The target is a protein from Croceibacter atlanticus annotated as S-adenosyl-L-homocysteine hydrolase; the sequence shown may be a single domain of it. Its binding site lies almost entirely on β-strands, where a few hydrophobic side chains sit among many polar and charged ones.

Target sequence: MRTNSFFLFCIFVASLISCSDSTEDLDVDYEDSAINRAALIIGTWQLSNQTQNGETVTLNECNKSGTITFDGEQVTTTTYRINSDTEDCNLNSTKSLLYEFEADDALLFIENQNQSQIEIGIINDSILSLIEEGYTSSGELISFETTFTR

Starting binder, a 78-residue minibinder: MIRLIFKVVKDKDDDDFIKVESPTGIFKIKIDDIESDDVKFEDEDGDKVVEKDLDDGDTLYLYFDDDGFLVKVYLEEN

Every structure and effect on binding described here is computed by a prediction model, not measured in a laboratory. Each variant is made from the best design so far, called the parent, and compared with it. Mutations always refer to the binder.

## Variant 1: D56E and L70S

Q: After D56E and L70S, how well does this binder bind?

A: Less well than before, the model predicts. In the parent, loop residue Leu70 shares a backbone hydrogen bond with target Tyr135 and rests against target Thr136, while binder Asp56 only grazes target Arg81. The variant cannot be placed reliably on the target. Losing leucine's packing is a plausible cause, but the mutations are not tested separately. The starting design remains the parent.

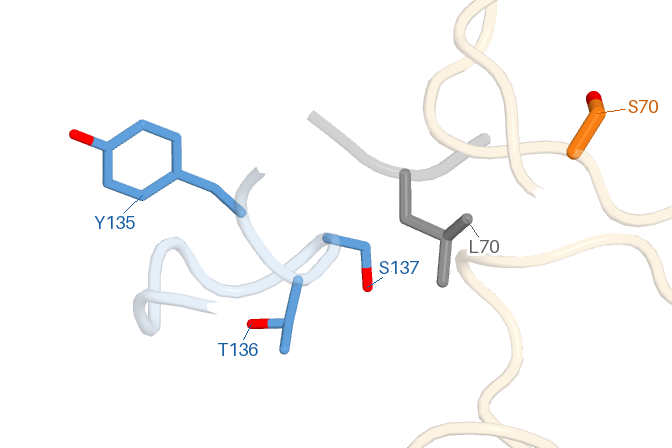
L70S laid onto the parent's pose, with the old side chain gray, the new one orange and target Tyr135, Thr136 and Ser137 blue. In every panel, a dashed line is a polar contact in that particular model; the discussion ignores those that don't recur across predictions.

## Variant 2: R3K

Q: Is binding to the target enhanced by R3K?

A: Yes, predicted binding is enhanced. Arg3, on the binder's first strand, packs against and hydrogen-bonds to target Asn114 and Gln115. Lysine keeps the positive charge but only brushes the target from Asn114 to Gln117, and binder Thr24 loses a backbone hydrogen bond to target Thr146. These thinner contacts do not explain the gain. R3K is carried forward.

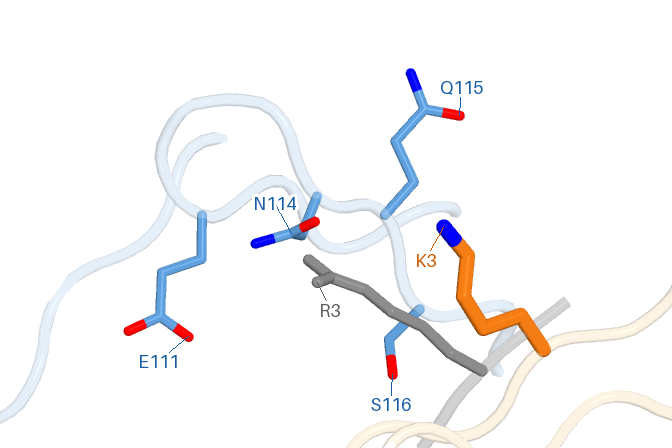
R3K beside target Glu111, Asn114, Gln115 and Ser116.

## Variant 3: L4A

Q: A colleague wonders whether the L4A variant binds better or worse than the parent. What is your opinion?

A: It is predicted to bind worse. Leu4, on the first strand, lies against target Glu132, whereas alanine makes only slight contact with target Ser116. New contacts from binder Lys3 and Glu21 do not compensate, suggesting that leucine's nonpolar bulk fills useful space. Leu4 stays.

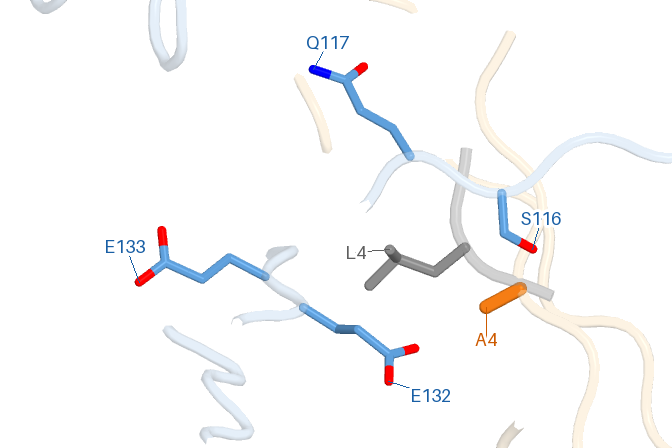
L4A with target Ser116, Gln117, Glu132 and Glu133.

## Variant 4: D33N

Q: Is binding better after D33N, or not?

A: Not better; predicted binding is about the same. Asp33, in the binder's helix, packs against target Thr136 close to the negative charge of target Glu140. Asparagine keeps the packing and removes the charge, so that repulsion probably costs little. The parent is kept.

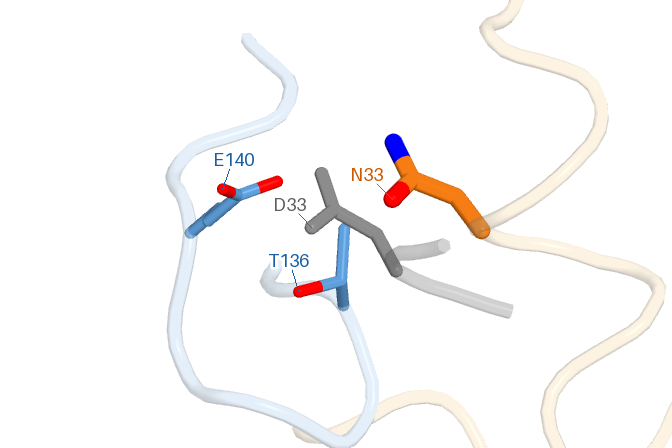
D33N near target Thr136 and Glu140.

## Variant 5: I5H

Q: Is the I5H variant worse at binding than the parent?

A: Yes, worse in the model. Ile5, on the first strand, leans on target Asn114, while histidine finds no lasting contact. Binder Pro23 and Thr24 also lose their packing against target Phe109 and Leu130, respectively. The more polar ring may shift how the binder sits on these hydrophobic residues. Ile5 stays.

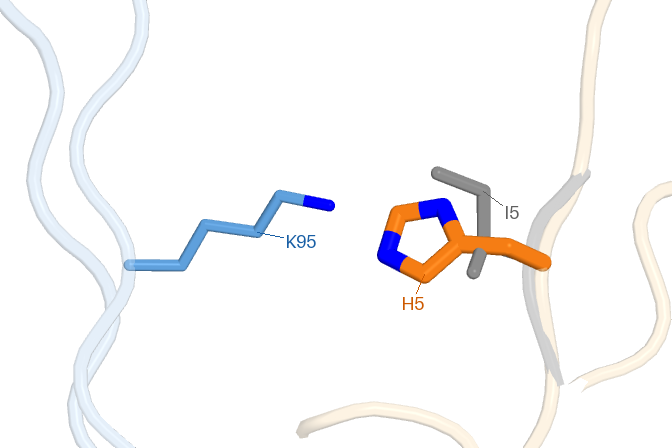
I5H near target Lys95, with the parent laid onto the variant's pose.

## Variant 6: K28N

Q: In the computational model, does K28N tighten or loosen the complex?

A: It tightens the modelled complex. Position 28, on the binder's third strand, makes a backbone hydrogen bond to target Gln52 with either side chain. A short, neutral amide may suit this polar spot better than a long, charged lysine, though the contacts reveal no cause. K28N joins R3K in the parent.

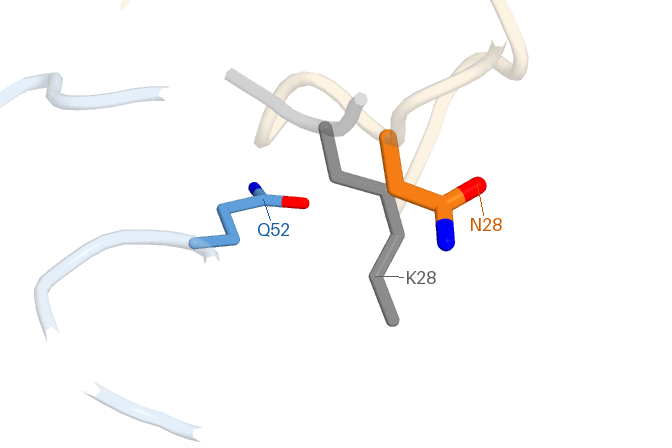
K28N beside target Gln52.

## Variant 7: G25I and I26Y

Q: After G25I and I26Y, how well does this binder bind?

A: Far less well than before, according to the prediction. In the parent, loop residue Gly25 skims target Gln50 and Thr79, and Ile26 on the third strand packs against target Arg81. The model finds no dependable placement for the variant. Both mutations add bulk, and glycine allows backbone angles that isoleucine resists, so crowding or loop strain could be responsible. Neither is kept.

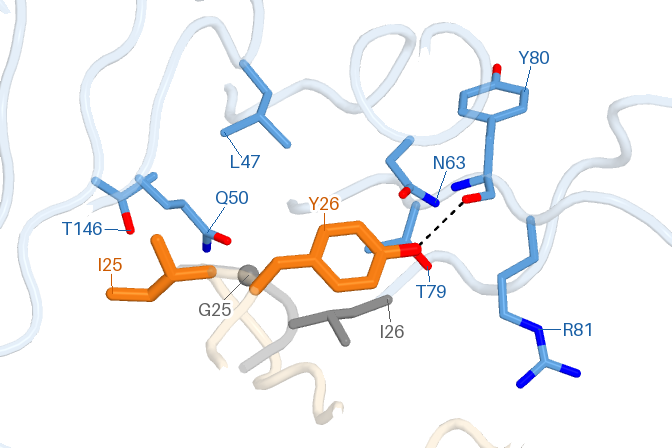
G25I and I26Y among target residues including Gln50, Thr79, Tyr80 and Arg81.

## Variant 8: I5S and F69M

Q: Is binding enhanced by I5S together with F69M?

A: No, predicted binding is diminished. Ser5 gives up isoleucine's packing against target Asn114 and only brushes target Glu111 and Ser116. In a binder loop, Met69 keeps phenylalanine's contacts with target Tyr135 and Gly139 and adds target Ser137. The I5H result makes position 5 the likelier cause, but this pair cannot settle it. The parent stands.

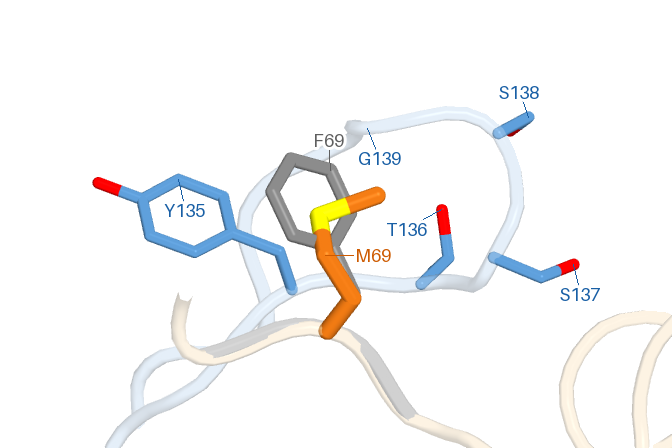
F69M against the target stretch from Tyr135 to Gly139.

## Variant 9: I5E

Q: My colleague and I disagree over how the I5E variant compares with the parent. What is your view?

A: It is predicted to bind far more poorly. Glutamate trades isoleucine's packing against target Asn114 for a salt bridge with target Lys95, but also approaches the like-charged target Glu111. Elsewhere, binder Asp11 loses its salt bridge with target Arg81. The new ion pair apparently cannot repay these costs. I5E is dropped.

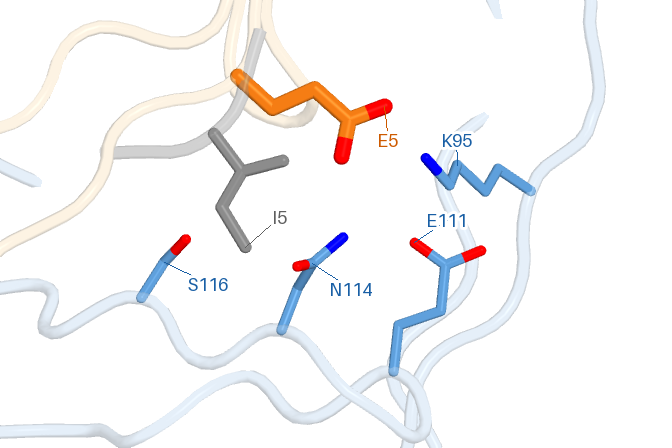
I5E with target Lys95, Glu111, Asn114 and Ser116.

## Variant 10: V39W

Q: Is binding better after V39W, or not?

A: Not better; it is essentially unchanged in the model. Loop residue Val39 scarcely reaches target Ser137, and tryptophan makes no consistent contact. Binder Ile26 and Ile29 gain contacts with target Gln50 and Phe144, respectively, while binder Ser36 loses its hydrogen bond to target Ser137. Position 39 seems too peripheral for a large ring to help. Val39 stays.

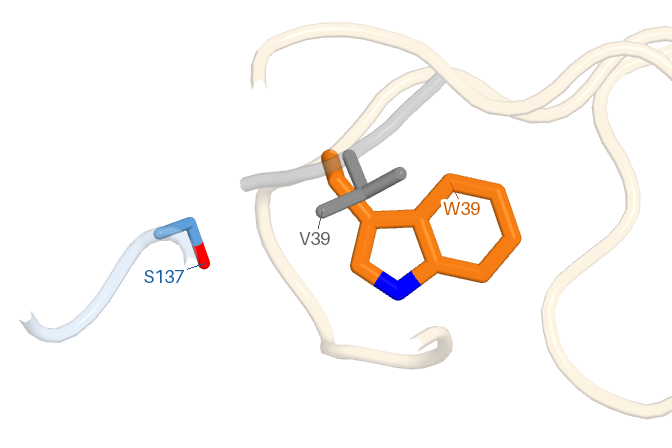
V39W near target Ser137.

## Variant 11: E21S

Q: Is the E21S variant worse at binding than the parent?

A: No, they are predicted to be comparable. Glu21, on the binder's second strand, hydrogen-bonds to target Thr79 and Ser93, while the shorter serine just reaches target Thr79 and Asn92. Those bonds may add little because water can satisfy the same groups. The parent is kept.

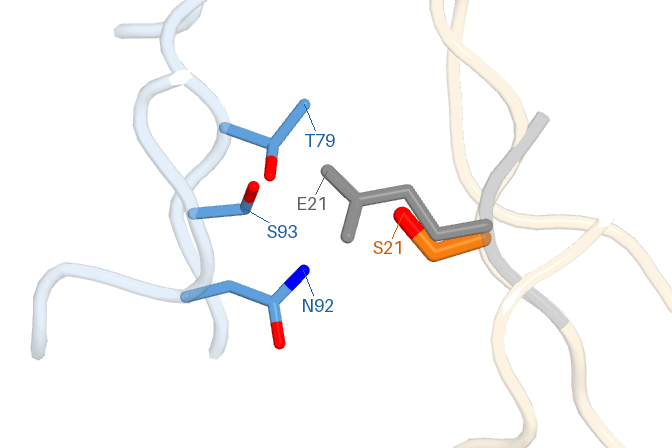
E21S with target Thr79, Asn92 and Ser93.

## Variant 12: Y61N

Q: In the computational model, does Y61N tighten or loosen the complex?

A: Neither; modelled binding is about the same. Tyr61, on the binder's fifth strand, rests against target Asn114, and asparagine retains only a glancing contact. The aromatic ring therefore appears dispensable. With no gain, the parent remains.

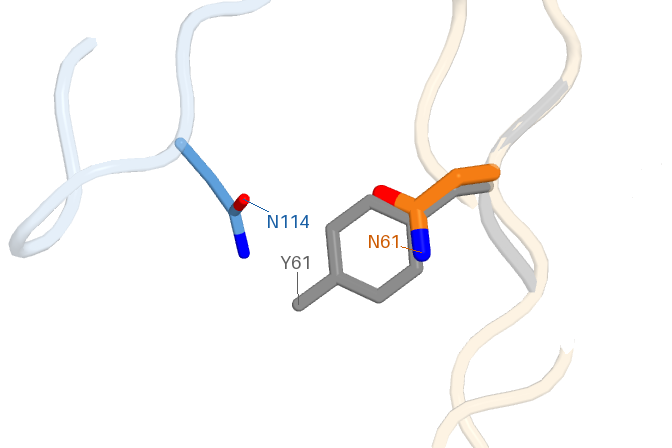
Y61N beside target Asn114.

## Variant 13: I5L

Q: After I5L, how well does this binder bind?

A: It is expected to bind less well. Leucine keeps the packing against target Asn114 and adds a backbone hydrogen bond to target Ser116, but binder Pro23 loses its backbone bond to target Thr77. Hydrophobicity alone seems insufficient: isoleucine branches next to the backbone, which favors a strand and may help position the surrounding structure. Ile5 stays.

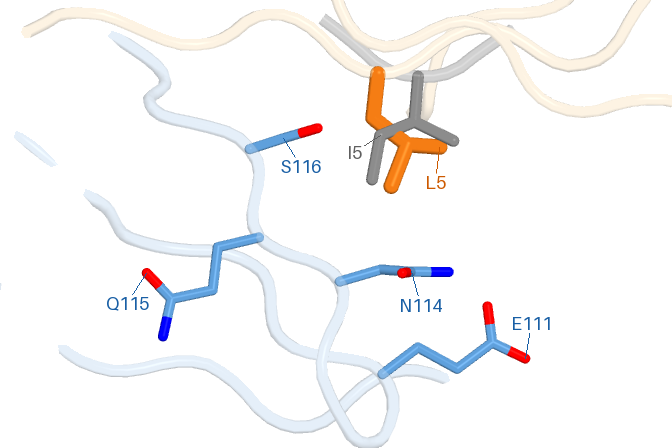
I5L with target Glu111, Asn114, Gln115 and Ser116.

## Variant 14: K3S and F27S

Q: Is binding enhanced by K3S together with F27S?

A: No, predicted binding is greatly diminished. Ser3 replaces lysine's hydrogen bond to target Asn114 with backbone bonds to target Gln115 and Ser116. On the binder's third strand, Phe27 spans target Gln50 and Phe144, whereas serine reaches only the latter. Target Arg81 also loses contacts with binder Asp11 and Ile26, pairing with binder Asp56 instead. Removing the aromatic ring is a plausible cause, though neither mutation is isolated. Both are dropped.

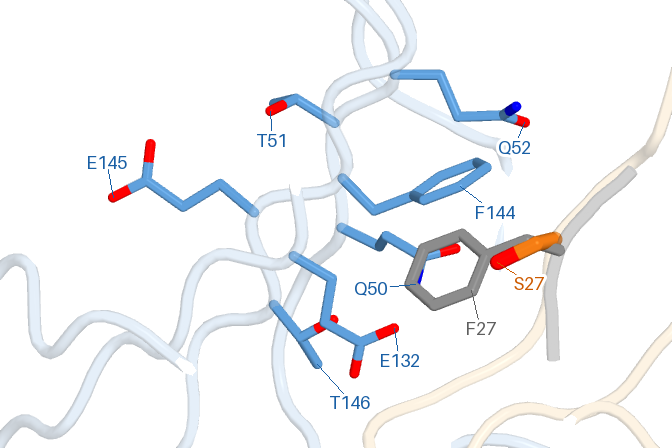
F27S among target residues including Gln50, Gln52, Phe144 and Thr146.

## Variant 15: N28F

Q: A colleague asks whether the N28F variant binds more strongly or more poorly than the parent. What would you say?

A: More poorly, by the model's account. Phenylalanine keeps the backbone hydrogen bond to target Gln52 and adds packing against target Val57. However, binder Asp11 loses its salt bridge with target Arg81, and binder Glu21 its hydrogen bond to target Ser93. Accommodating the ring may shift the binder at the expense of other contacts. Asn28 stays.

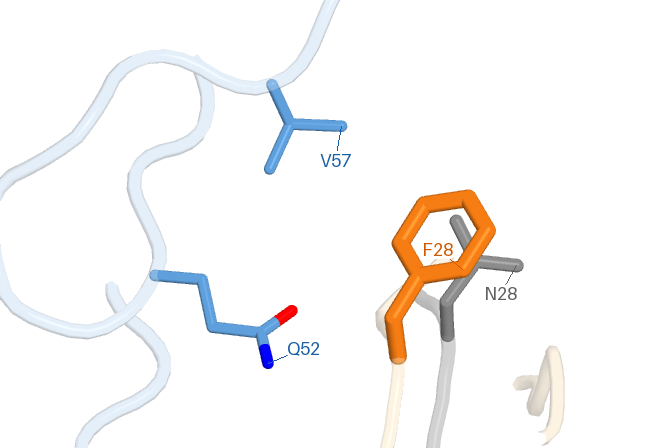
N28F with target Gln52 and Val57.

## Variant 16: E21D and P23Q

Q: Is binding better after E21D and P23Q, or not?

A: Better, yes, in the prediction. Asp21 hydrogen-bonds to target Asn92 in place of Thr79 and Ser93. In the adjoining binder loop, Gln23 preserves proline's backbone bond to target Thr77 and its packing against target Phe109. It adds a backbone bond to target Glu132, hydrogen bonds to target Lys95 and Ser116, and packing against target Ile118.

Unlike proline, glutamine has a backbone NH and a long side chain whose tip both donates and accepts hydrogen bonds. That may suit this mixed surface, but the gain belongs to the pair. Both mutations are carried forward.

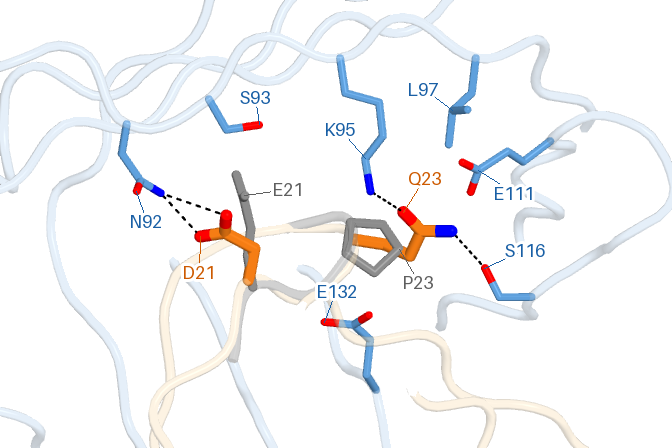
E21D and P23Q among target residues including Asn92, Lys95, Ser116 and Glu132.

## Variant 17: I2L

Q: Is the I2L variant worse at binding than the parent?

A: No, their computed binding is comparable. Ile2, early in the first strand, lightly touches target Glu133, and leucine does the same with target Gln117 and Glu133. Exchanging similar side chains at the rim seems to matter little. The parent is kept.

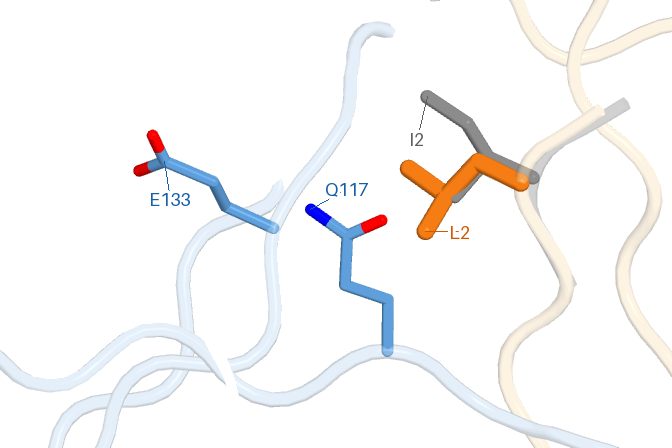
I2L near target Gln117 and Glu133.

## Variant 18: L4R

Q: In the computational model, does L4R tighten or loosen the complex?

A: It loosens the modelled complex. Leu4 packs against target Glu132 and Glu133. Arginine forms a salt bridge with target Glu132 and hydrogen-bonds to the target backbone at Gln117 and Glu133. Meanwhile, binder Gln23 loses its hydrogen bonds to target Lys95 and Ser116, and binder Ile5 moves from target Ser116 to Asn114. The long, charged side chain may disrupt more than it adds. Leu4 stays.

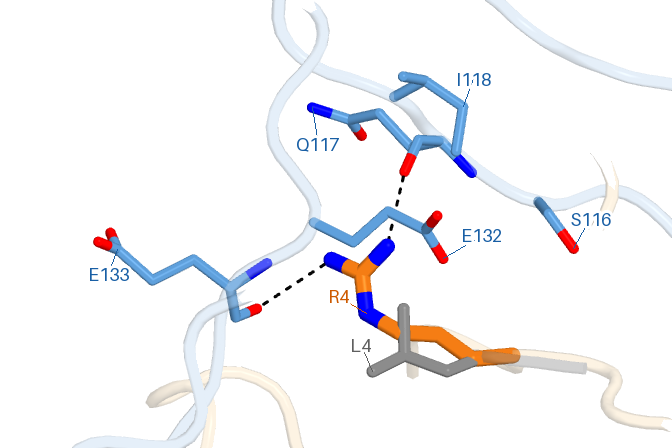
L4R with target Ser116, Gln117, Ile118, Glu132 and Glu133.

## The resulting design

The best design overall is variant 16, which carries R3K, E21D, P23Q and K28N. It is predicted to bind far better than the starting design, and its interface is modelled with confidence.

Final binder sequence: MIKLIFKVVKDKDDDDFIKVDSQTGIFNIKIDDIESDDVKFEDEDGDKVVEKDLDDGDTLYLYFDDDGFLVKVYLEEN

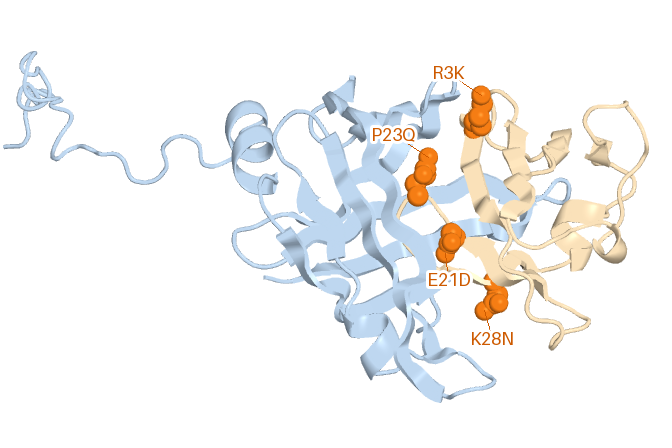
The whole final complex, with the target pale blue, the binder pale orange and side chains that differ from the start as orange spheres.

## What this target wants from a binder

The predictions favor specific hydrophobic shapes on the binder's first strand: leucine at position 4, against target Glu132 and Glu133, and isoleucine at 5, against target Ser116. They prefer lysine to arginine at 3, and asparagine to lysine or phenylalanine at 28. Binder Asp21 and Gln23 are favored together, combining hydrogen bonds with packing against target Phe109 and Ile118.

Binder Gly25, Ile26, Phe27 and Leu70 look worth preserving, although that evidence comes from paired mutations. Binder Phe6 against target Phe144, Thr24 against target Leu130, and Gly68 bonded to target Tyr135 also support the modelled interface but are untested. The single mutations at binder positions 2, 21, 33, 39 and 61 make little predicted difference.

The predictions argue against shrinking Leu4, replacing Ile5 even with leucine, or enlarging positions 25 and 26 together. They also disfavor the charged side chains tried at 4 and 5, even though each forms a salt bridge with the target.